# Editing a nanobody against the MPN domain of Daud_1467

The target is the MPN domain of the UPF0758 protein Daud_1467 from *Desulforudis audaxviator*.

Target sequence: TVRTPEEAAGLVMEEMRYFDREHFWALVLNTKNRVLAVEKVSVGTLNSSSVHPRELFKNAIRRSAAALILVHNHPSGDPAPSPQDIELTQRLFEAGEIVGIKVLDHIIIGDNKFTSLKLEGLF

Starting nanobody, numbered sequentially along the chain: QLQLVESGGGLVQAGGSLRLSCTASGSANYMGWFRQGPGKEREFVASINLGSGRTYYVDSVKGRFTISRDNAKNTLYLQMNSLKSEDTAVYYCAALQLSDFDSYIHWGKGTRVTVSS

All structures and changes in binding described here come from computation, not measurement.

## 1. S47D

The edit S47D, at the start of the binder's CDR2, is predicted to impair binding severely. Serine rests against target I98 and hydrogen-bonds to its backbone, while the aspartate version cannot be placed reliably on the target. Burying a charge beside that hydrophobic residue is probably costly. The starting design remains the incumbent, the best so far.

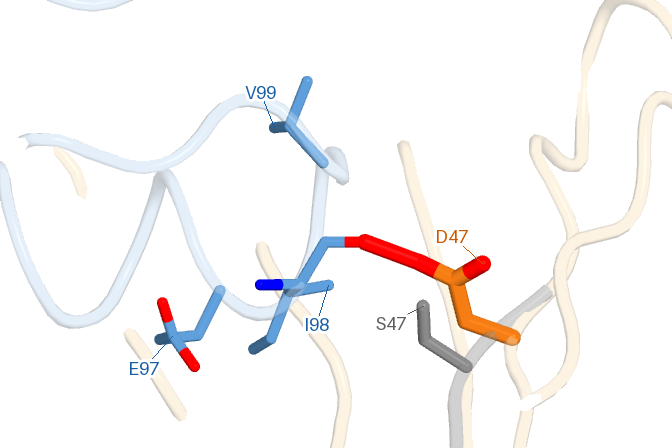
S47D, with the old side chain in gray, the new one in orange, and target E97, I98 and V99 in blue. Here and below, any dashes link polar atoms that lie close in one sampled model; the text follows the consensus of the predictions, so the two can differ.

## 2. F101T/S103M

With F101T/S103M in CDR3, predicted affinity rises. Binder F101 lay against target S49 and H52, whereas threonine forms a backbone-to-backbone hydrogen bond with S49. Methionine keeps serine's contact with target P53 and its backbone hydrogen bond to R91, and adds packing against R91 and L92. The longer side chain plausibly fills space that serine left empty, though either edit could explain the gain. Both carry forward.

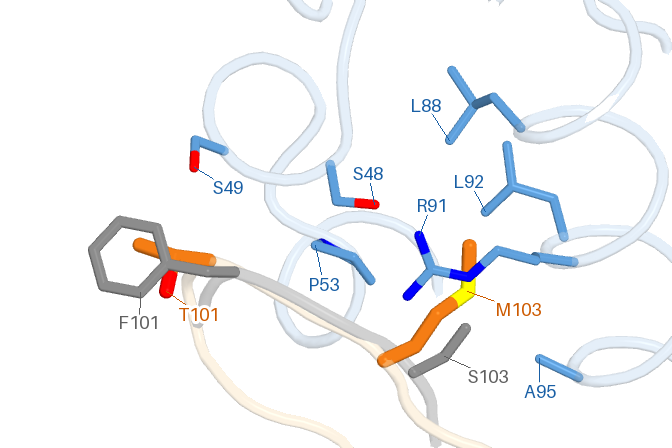
F101T/S103M near target S49, P53, R91 and L92.

## 3. Y30N/D100I

The Y30N/D100I design comes out far behind in the prediction, with no dependable binding geometry. In the incumbent, Y30 of CDR1 covers target I98 and V99. Binder D100 makes a salt bridge with target R54 and a hydrogen bond from its backbone to H52. Asparagine gives up the aromatic surface and isoleucine the charge, so either may be responsible. Neither is kept.

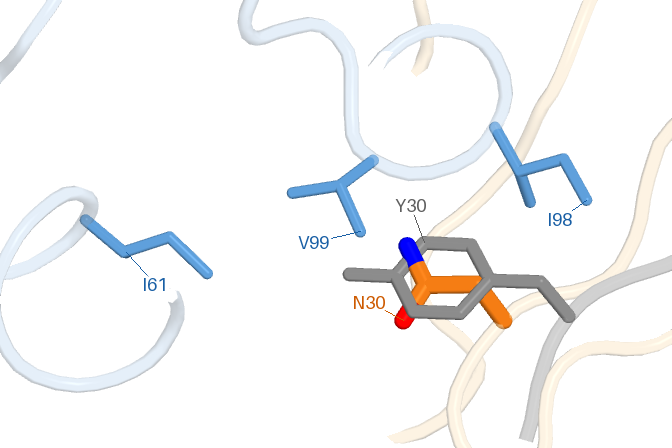
Y30N beside target I61, I98 and V99.

## 4. L98I/T101A/D102T

Changing CDR3 by L98I/T101A/D102T is expected to give a much weaker binder. The incumbent's L98 leans on target R54, its T101 bonds with the backbone of target S49, and its D102 hydrogen-bonds to target S48 and pairs with the charge of R91. Threonine cannot supply that salt bridge, one possible cause, but the new complex is too uncertain to interpret. The incumbent stays.

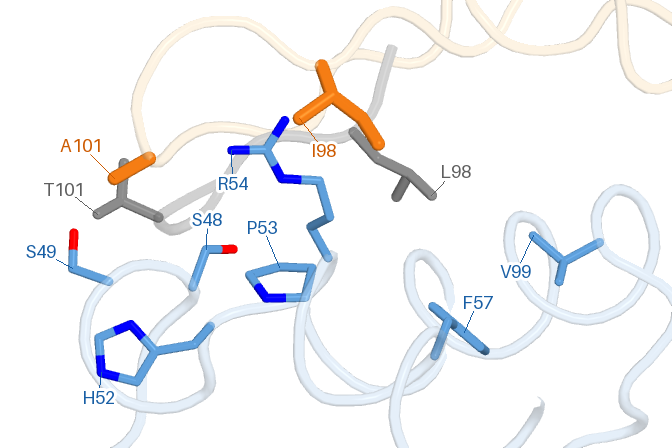
L98I and T101A laid onto the earlier design's pose, near target S49, H52 and R54.

## 5. Y56F/L96M/L98N

Predicted affinity falls steeply with Y56F/L96M/L98N, and the edits are dropped. Each original binder residue provides packing: Y56, just past CDR2, against target V99 and G100, L96 against target A95 and I98, and L98 against target R54. The variant finds no convincing arrangement, so the missing hydroxyl, the more flexible methionine and the polar asparagine all remain suspects.

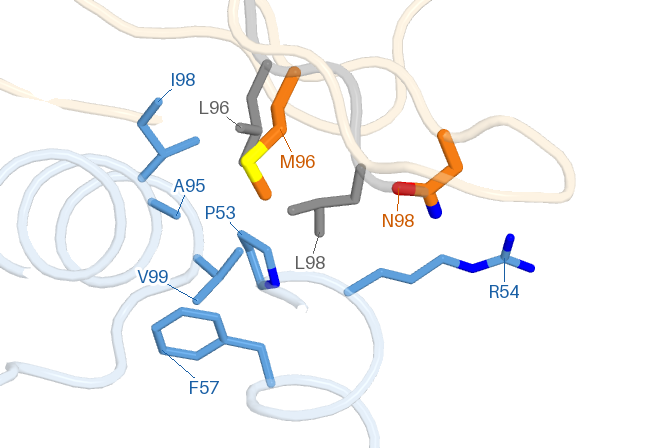
L96M and L98N with target R54, F57, A95 and I98.

## 6. L96Q/T101I

L96Q/T101I is predicted to bind far worse and is set aside. The nanobody sits differently on the target. Where leucine met target A95 and I98, glutamine lies against P83 and hydrogen-bonds to S82 and the Q84 backbone. Binder position 101 loses its bond to target S49 and gains no lasting replacement. A polar amide may suit the original hydrophobic site poorly, and new hydrogen bonds elsewhere need not compensate.

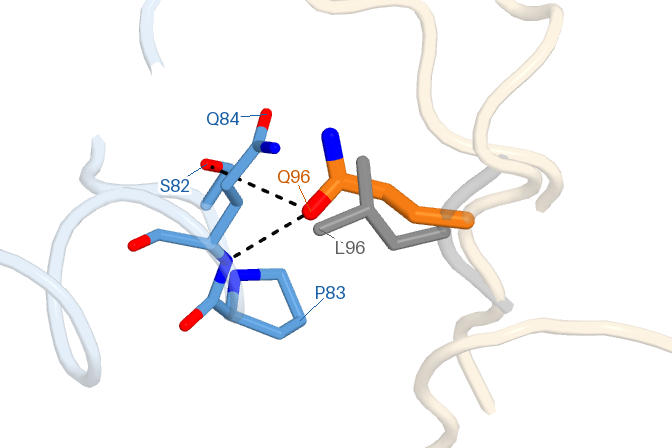
L96Q near target S82, P83 and Q84, with the old binder laid onto the new pose.

## 7. S99N

The CDR3 edit S99N comes out behind in the prediction. Serine shares a main-chain hydrogen bond with target R54, which asparagine only grazes. Although that bond involves no side-chain atoms, a side chain influences the shape of its own backbone, and asparagine may shift the loop out of alignment. Serine stays.

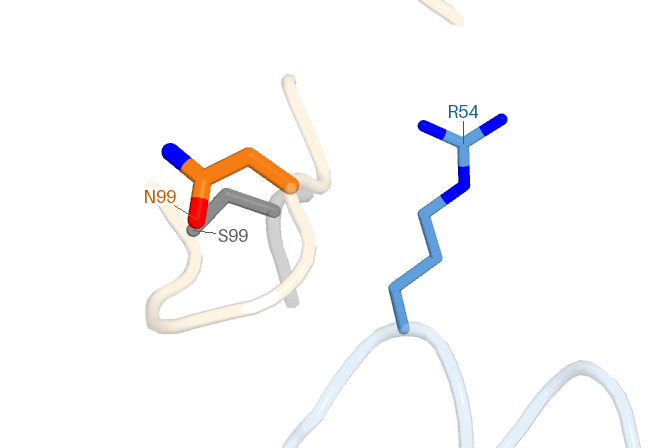
S99N next to target R54.

## 8. T101P/M103S

T101P/M103S is predicted to impair binding greatly, and its position on the target is unresolved. Proline restricts the backbone and has no amide hydrogen, which could disrupt the bond between binder T101 and target S49. Returning to serine also removes the long side chain that reached target R91 and L92. The two effects cannot be separated, and the incumbent stands.

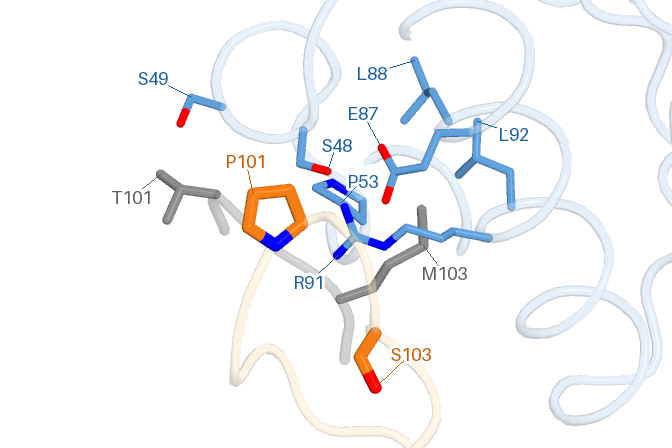
T101P/M103S laid onto the earlier design's pose, with target S49, P53, R91 and L92.

## 9. Y30F/L96N/Y104F

A far weaker binder is expected from Y30F/L96N/Y104F, so it is discarded. Binder Y30 and L96 both flank target I98 in the incumbent, while Y104 has no persistent target contact. The phenylalanines each remove only a hydroxyl, making the swap of leucine for polar asparagine the largest chemical change. Without a trustworthy model of the complex, however, blaming it is conjecture.

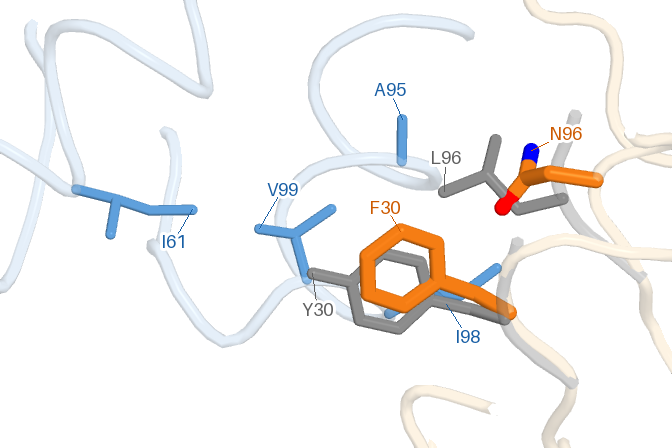
Y30F and L96N overlaid on the earlier design's pose, near target A95, I98 and V99.

## 10. Y30Q

With Y30Q alone, predicted affinity falls sharply, and no reliable bound structure emerges. This design isolates binder position 30. Glutamine probably cannot replace the broad ring that tyrosine lays across target I98 and V99. Tyrosine is retained.

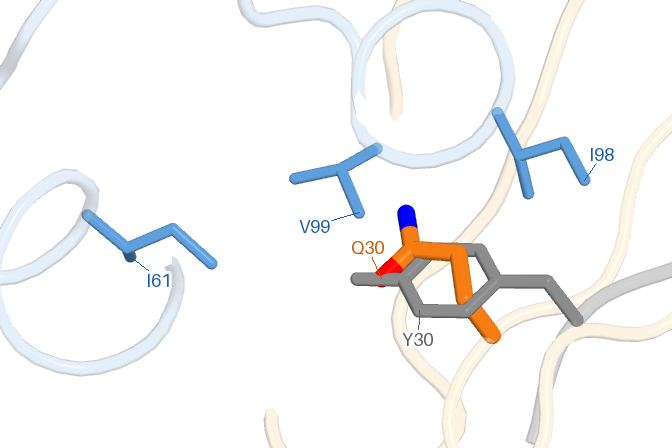
Y30Q with target I61, I98 and V99.

## 11. S99E/D100Y/D102E

The S99E/D100Y/D102E design is predicted to bind much worse. Binder E99 and Y100 only brush the target, losing the backbone bonds to R54 and H52 and the salt bridge with R54. Binder E102 still hydrogen-bonds to target S48 but no longer pairs with R91, despite keeping its charge. New packing, of binder T101 against target H52 and binder M103 against target A95, apparently cannot offset these losses. The incumbent holds.

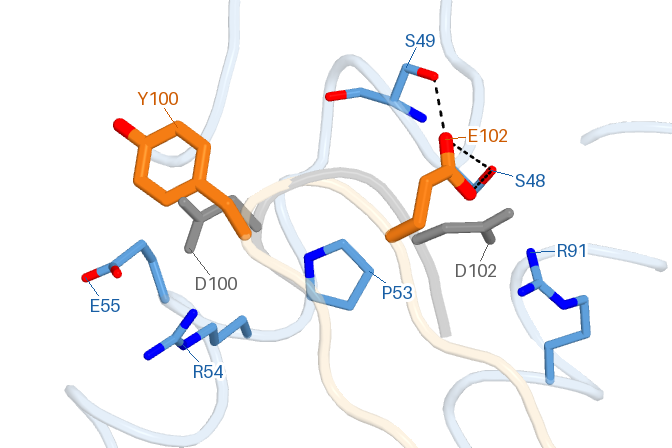
D100Y and D102E among target S48, R54, E55 and R91.

## 12. D100Q

On its own, D100Q comes out far behind in the prediction and is rejected. Neutral glutamine cannot reproduce aspartate's salt bridge with target R54. The variant's placement is uncertain, but the result fits the designs carrying isoleucine or tyrosine here, suggesting that this version of CDR3 depends on the charge.

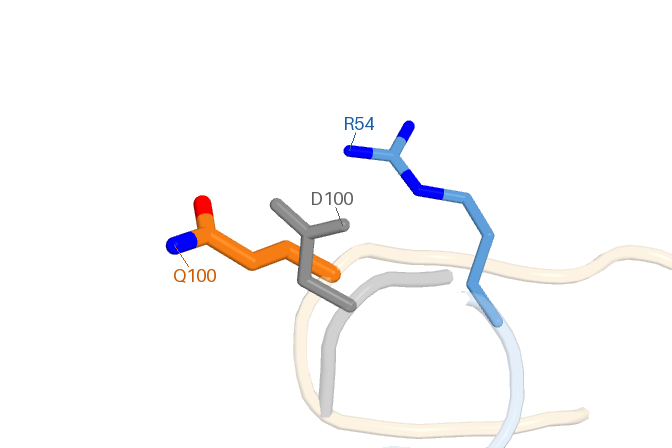
D100Q beside target R54.

## 13. Y30R

Y30R is expected to be a much weaker binder, and it settles into no clear orientation. Arginine is large, but its flexible, charged side chain seems a poor match for target I98 and V99. Taken with the glutamine result, this suggests that size cannot stand in for the ring. The incumbent keeps Y30.

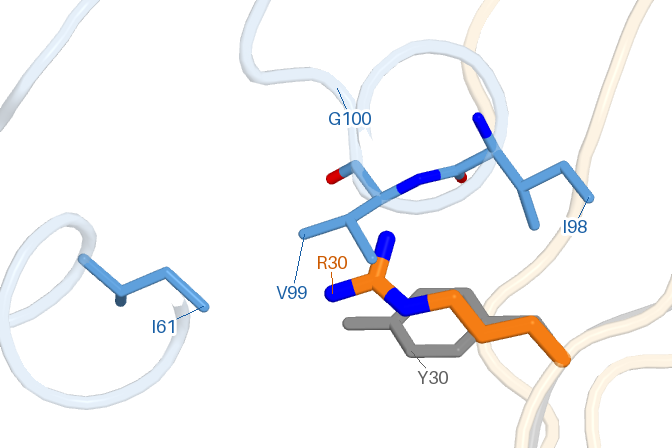
Y30R laid onto the earlier design's pose, near target I61, I98, V99 and G100.

## 14. N29D

The CDR1 edit N29D is predicted to improve binding. Asparagine had no stable contact with the target, while aspartate just reaches R54. Binder L98 also gains a backbone hydrogen bond to target R54 and packing against F57. The added negative charge may attract the arginine and help CDR3 settle around it, although no salt bridge to D29 is evident. This design becomes the incumbent.

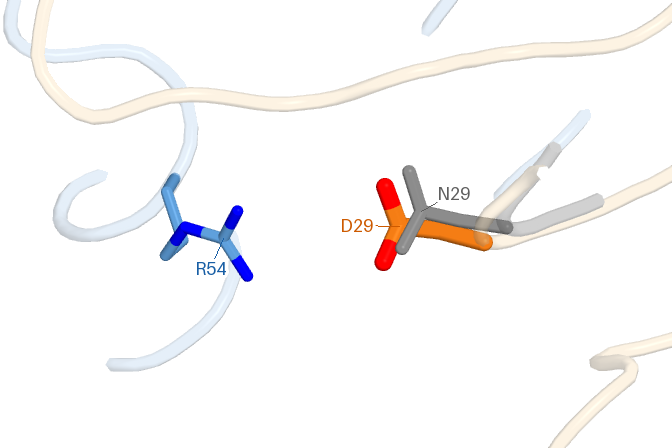
N29D with target R54.

## 15. T101S/M103L/Y104T

T101S/M103L/Y104T comes out ahead in the prediction, and all three edits carry forward. The backbone of binder position 101 switches partners from target S49 to R54. Leucine sits against target P53, R54 and F57, where methionine met P53, R91 and L92. Binder T104 lightly touches target R91, whereas tyrosine had no steady partner.

Other binder residues adjust. F34 and W107 gain contact with target E94, L98 loses its packing against target R54 and F57, and S99 exchanges one backbone hydrogen bond with R54 for another. The gain may reflect a better fit of the whole loop, and no single edit can be credited.

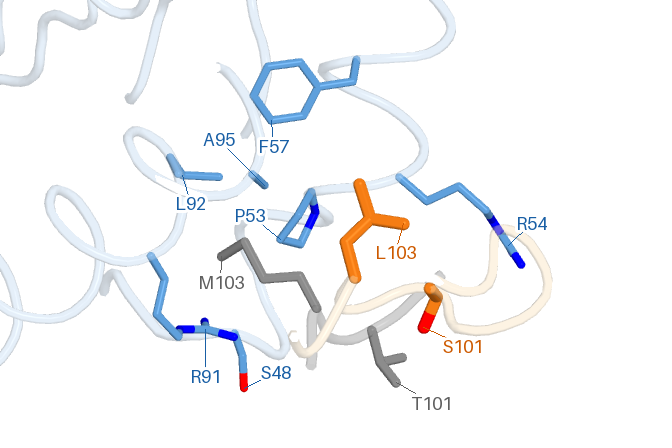
T101S and M103L with target P53, R54, F57 and R91.

## 16. L98V/S101N/L103V

Predicted affinity falls a long way with L98V/S101N/L103V. Binder positions 98, 99 and 101 all lose their backbone hydrogen bonds to target R54, though V98 still rests against it. The shorter V103 keeps target P53 but misses R54 and F57, and binder F34 and W107 lose target E94. New polar contacts with target H52 and R91 seem a poor trade for the hold around R54. The incumbent is unchanged.

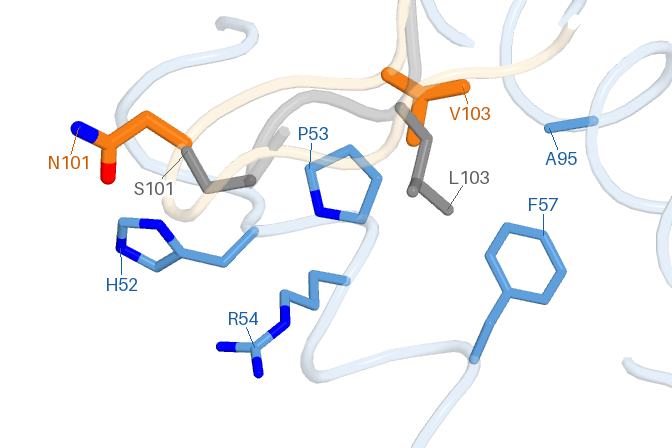
S101N and L103V near target H52, P53, R54 and F57.

## 17. L98I/D102E

L98I/D102E is predicted to bind far worse and is not adopted. Isoleucine lies against target P53 and R54 but lacks leucine's backbone hydrogen bond to R54. Binder S99 and S101 lose their bonds to that arginine too, and L103 no longer presses against it. Binder position 102 makes only glancing contact before and after. Isoleucine's branch close to the backbone may distort the loop, though the longer glutamate could also contribute.

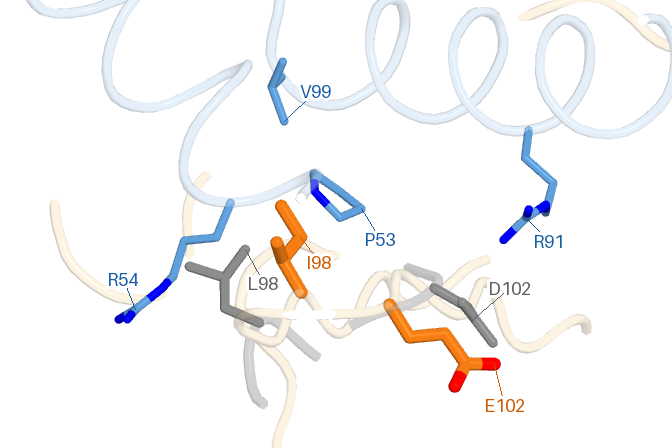
L98I/D102E near target P53, R54 and R91, with the old binder laid onto the new pose.

## What the predictions favor

The best design overall is design 15, which differs from the start by N29D/F101S/S103L/Y104T. It is predicted to bind far better than the starting nanobody, with a confidently modelled interface.

Final sequence: QLQLVESGGGLVQAGGSLRLSCTASGSADYMGWFRQGPGKEREFVASINLGSGRTYYVDSVKGRFTISRDNAKNTLYLQMNSLKSEDTAVYYCAALQLSDSDLTIHWGKGTRVTVSS

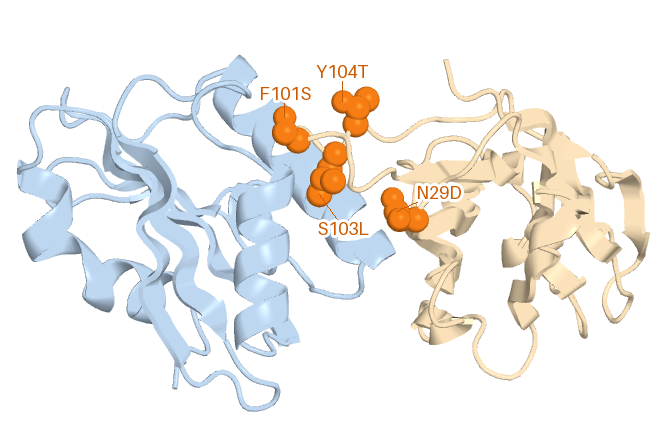
The final complex, with the target in pale blue, the binder in pale orange and side chains that differ from the start as orange spheres.

The predictions favor aromatic and aliphatic cover for the target helix around I98 and V99, supplied by binder Y30, F34, F44, Y56, L96 and I105. Single edits give the clearest support to tyrosine at binder position 30 and to a small, neutral serine at 47, which hydrogen-bonds to the target backbone. Nearby, target E94 forms a salt bridge with binder R42 and rests against binder W107.

They also favor a CDR3 shaped around target R54. Binder L98, S99 and S101 provide backbone hydrogen bonds, a hydrophobic L103 reaches target P53 and F57, and an acidic D29 sits close by in CDR1. Binder D100 and D102 are worth keeping, since every design replacing them is predicted to bind worse, although neither is a main contact in the final model.

The binder edits to avoid are a negative charge at 47, an amide or arginine in place of Y30, and larger side chains at 99. Combined edits also argue, less directly, against polar residues at 96 and against isoleucine or valine at 98, where even a conservative swap may cost the loop its backbone bonds to the target.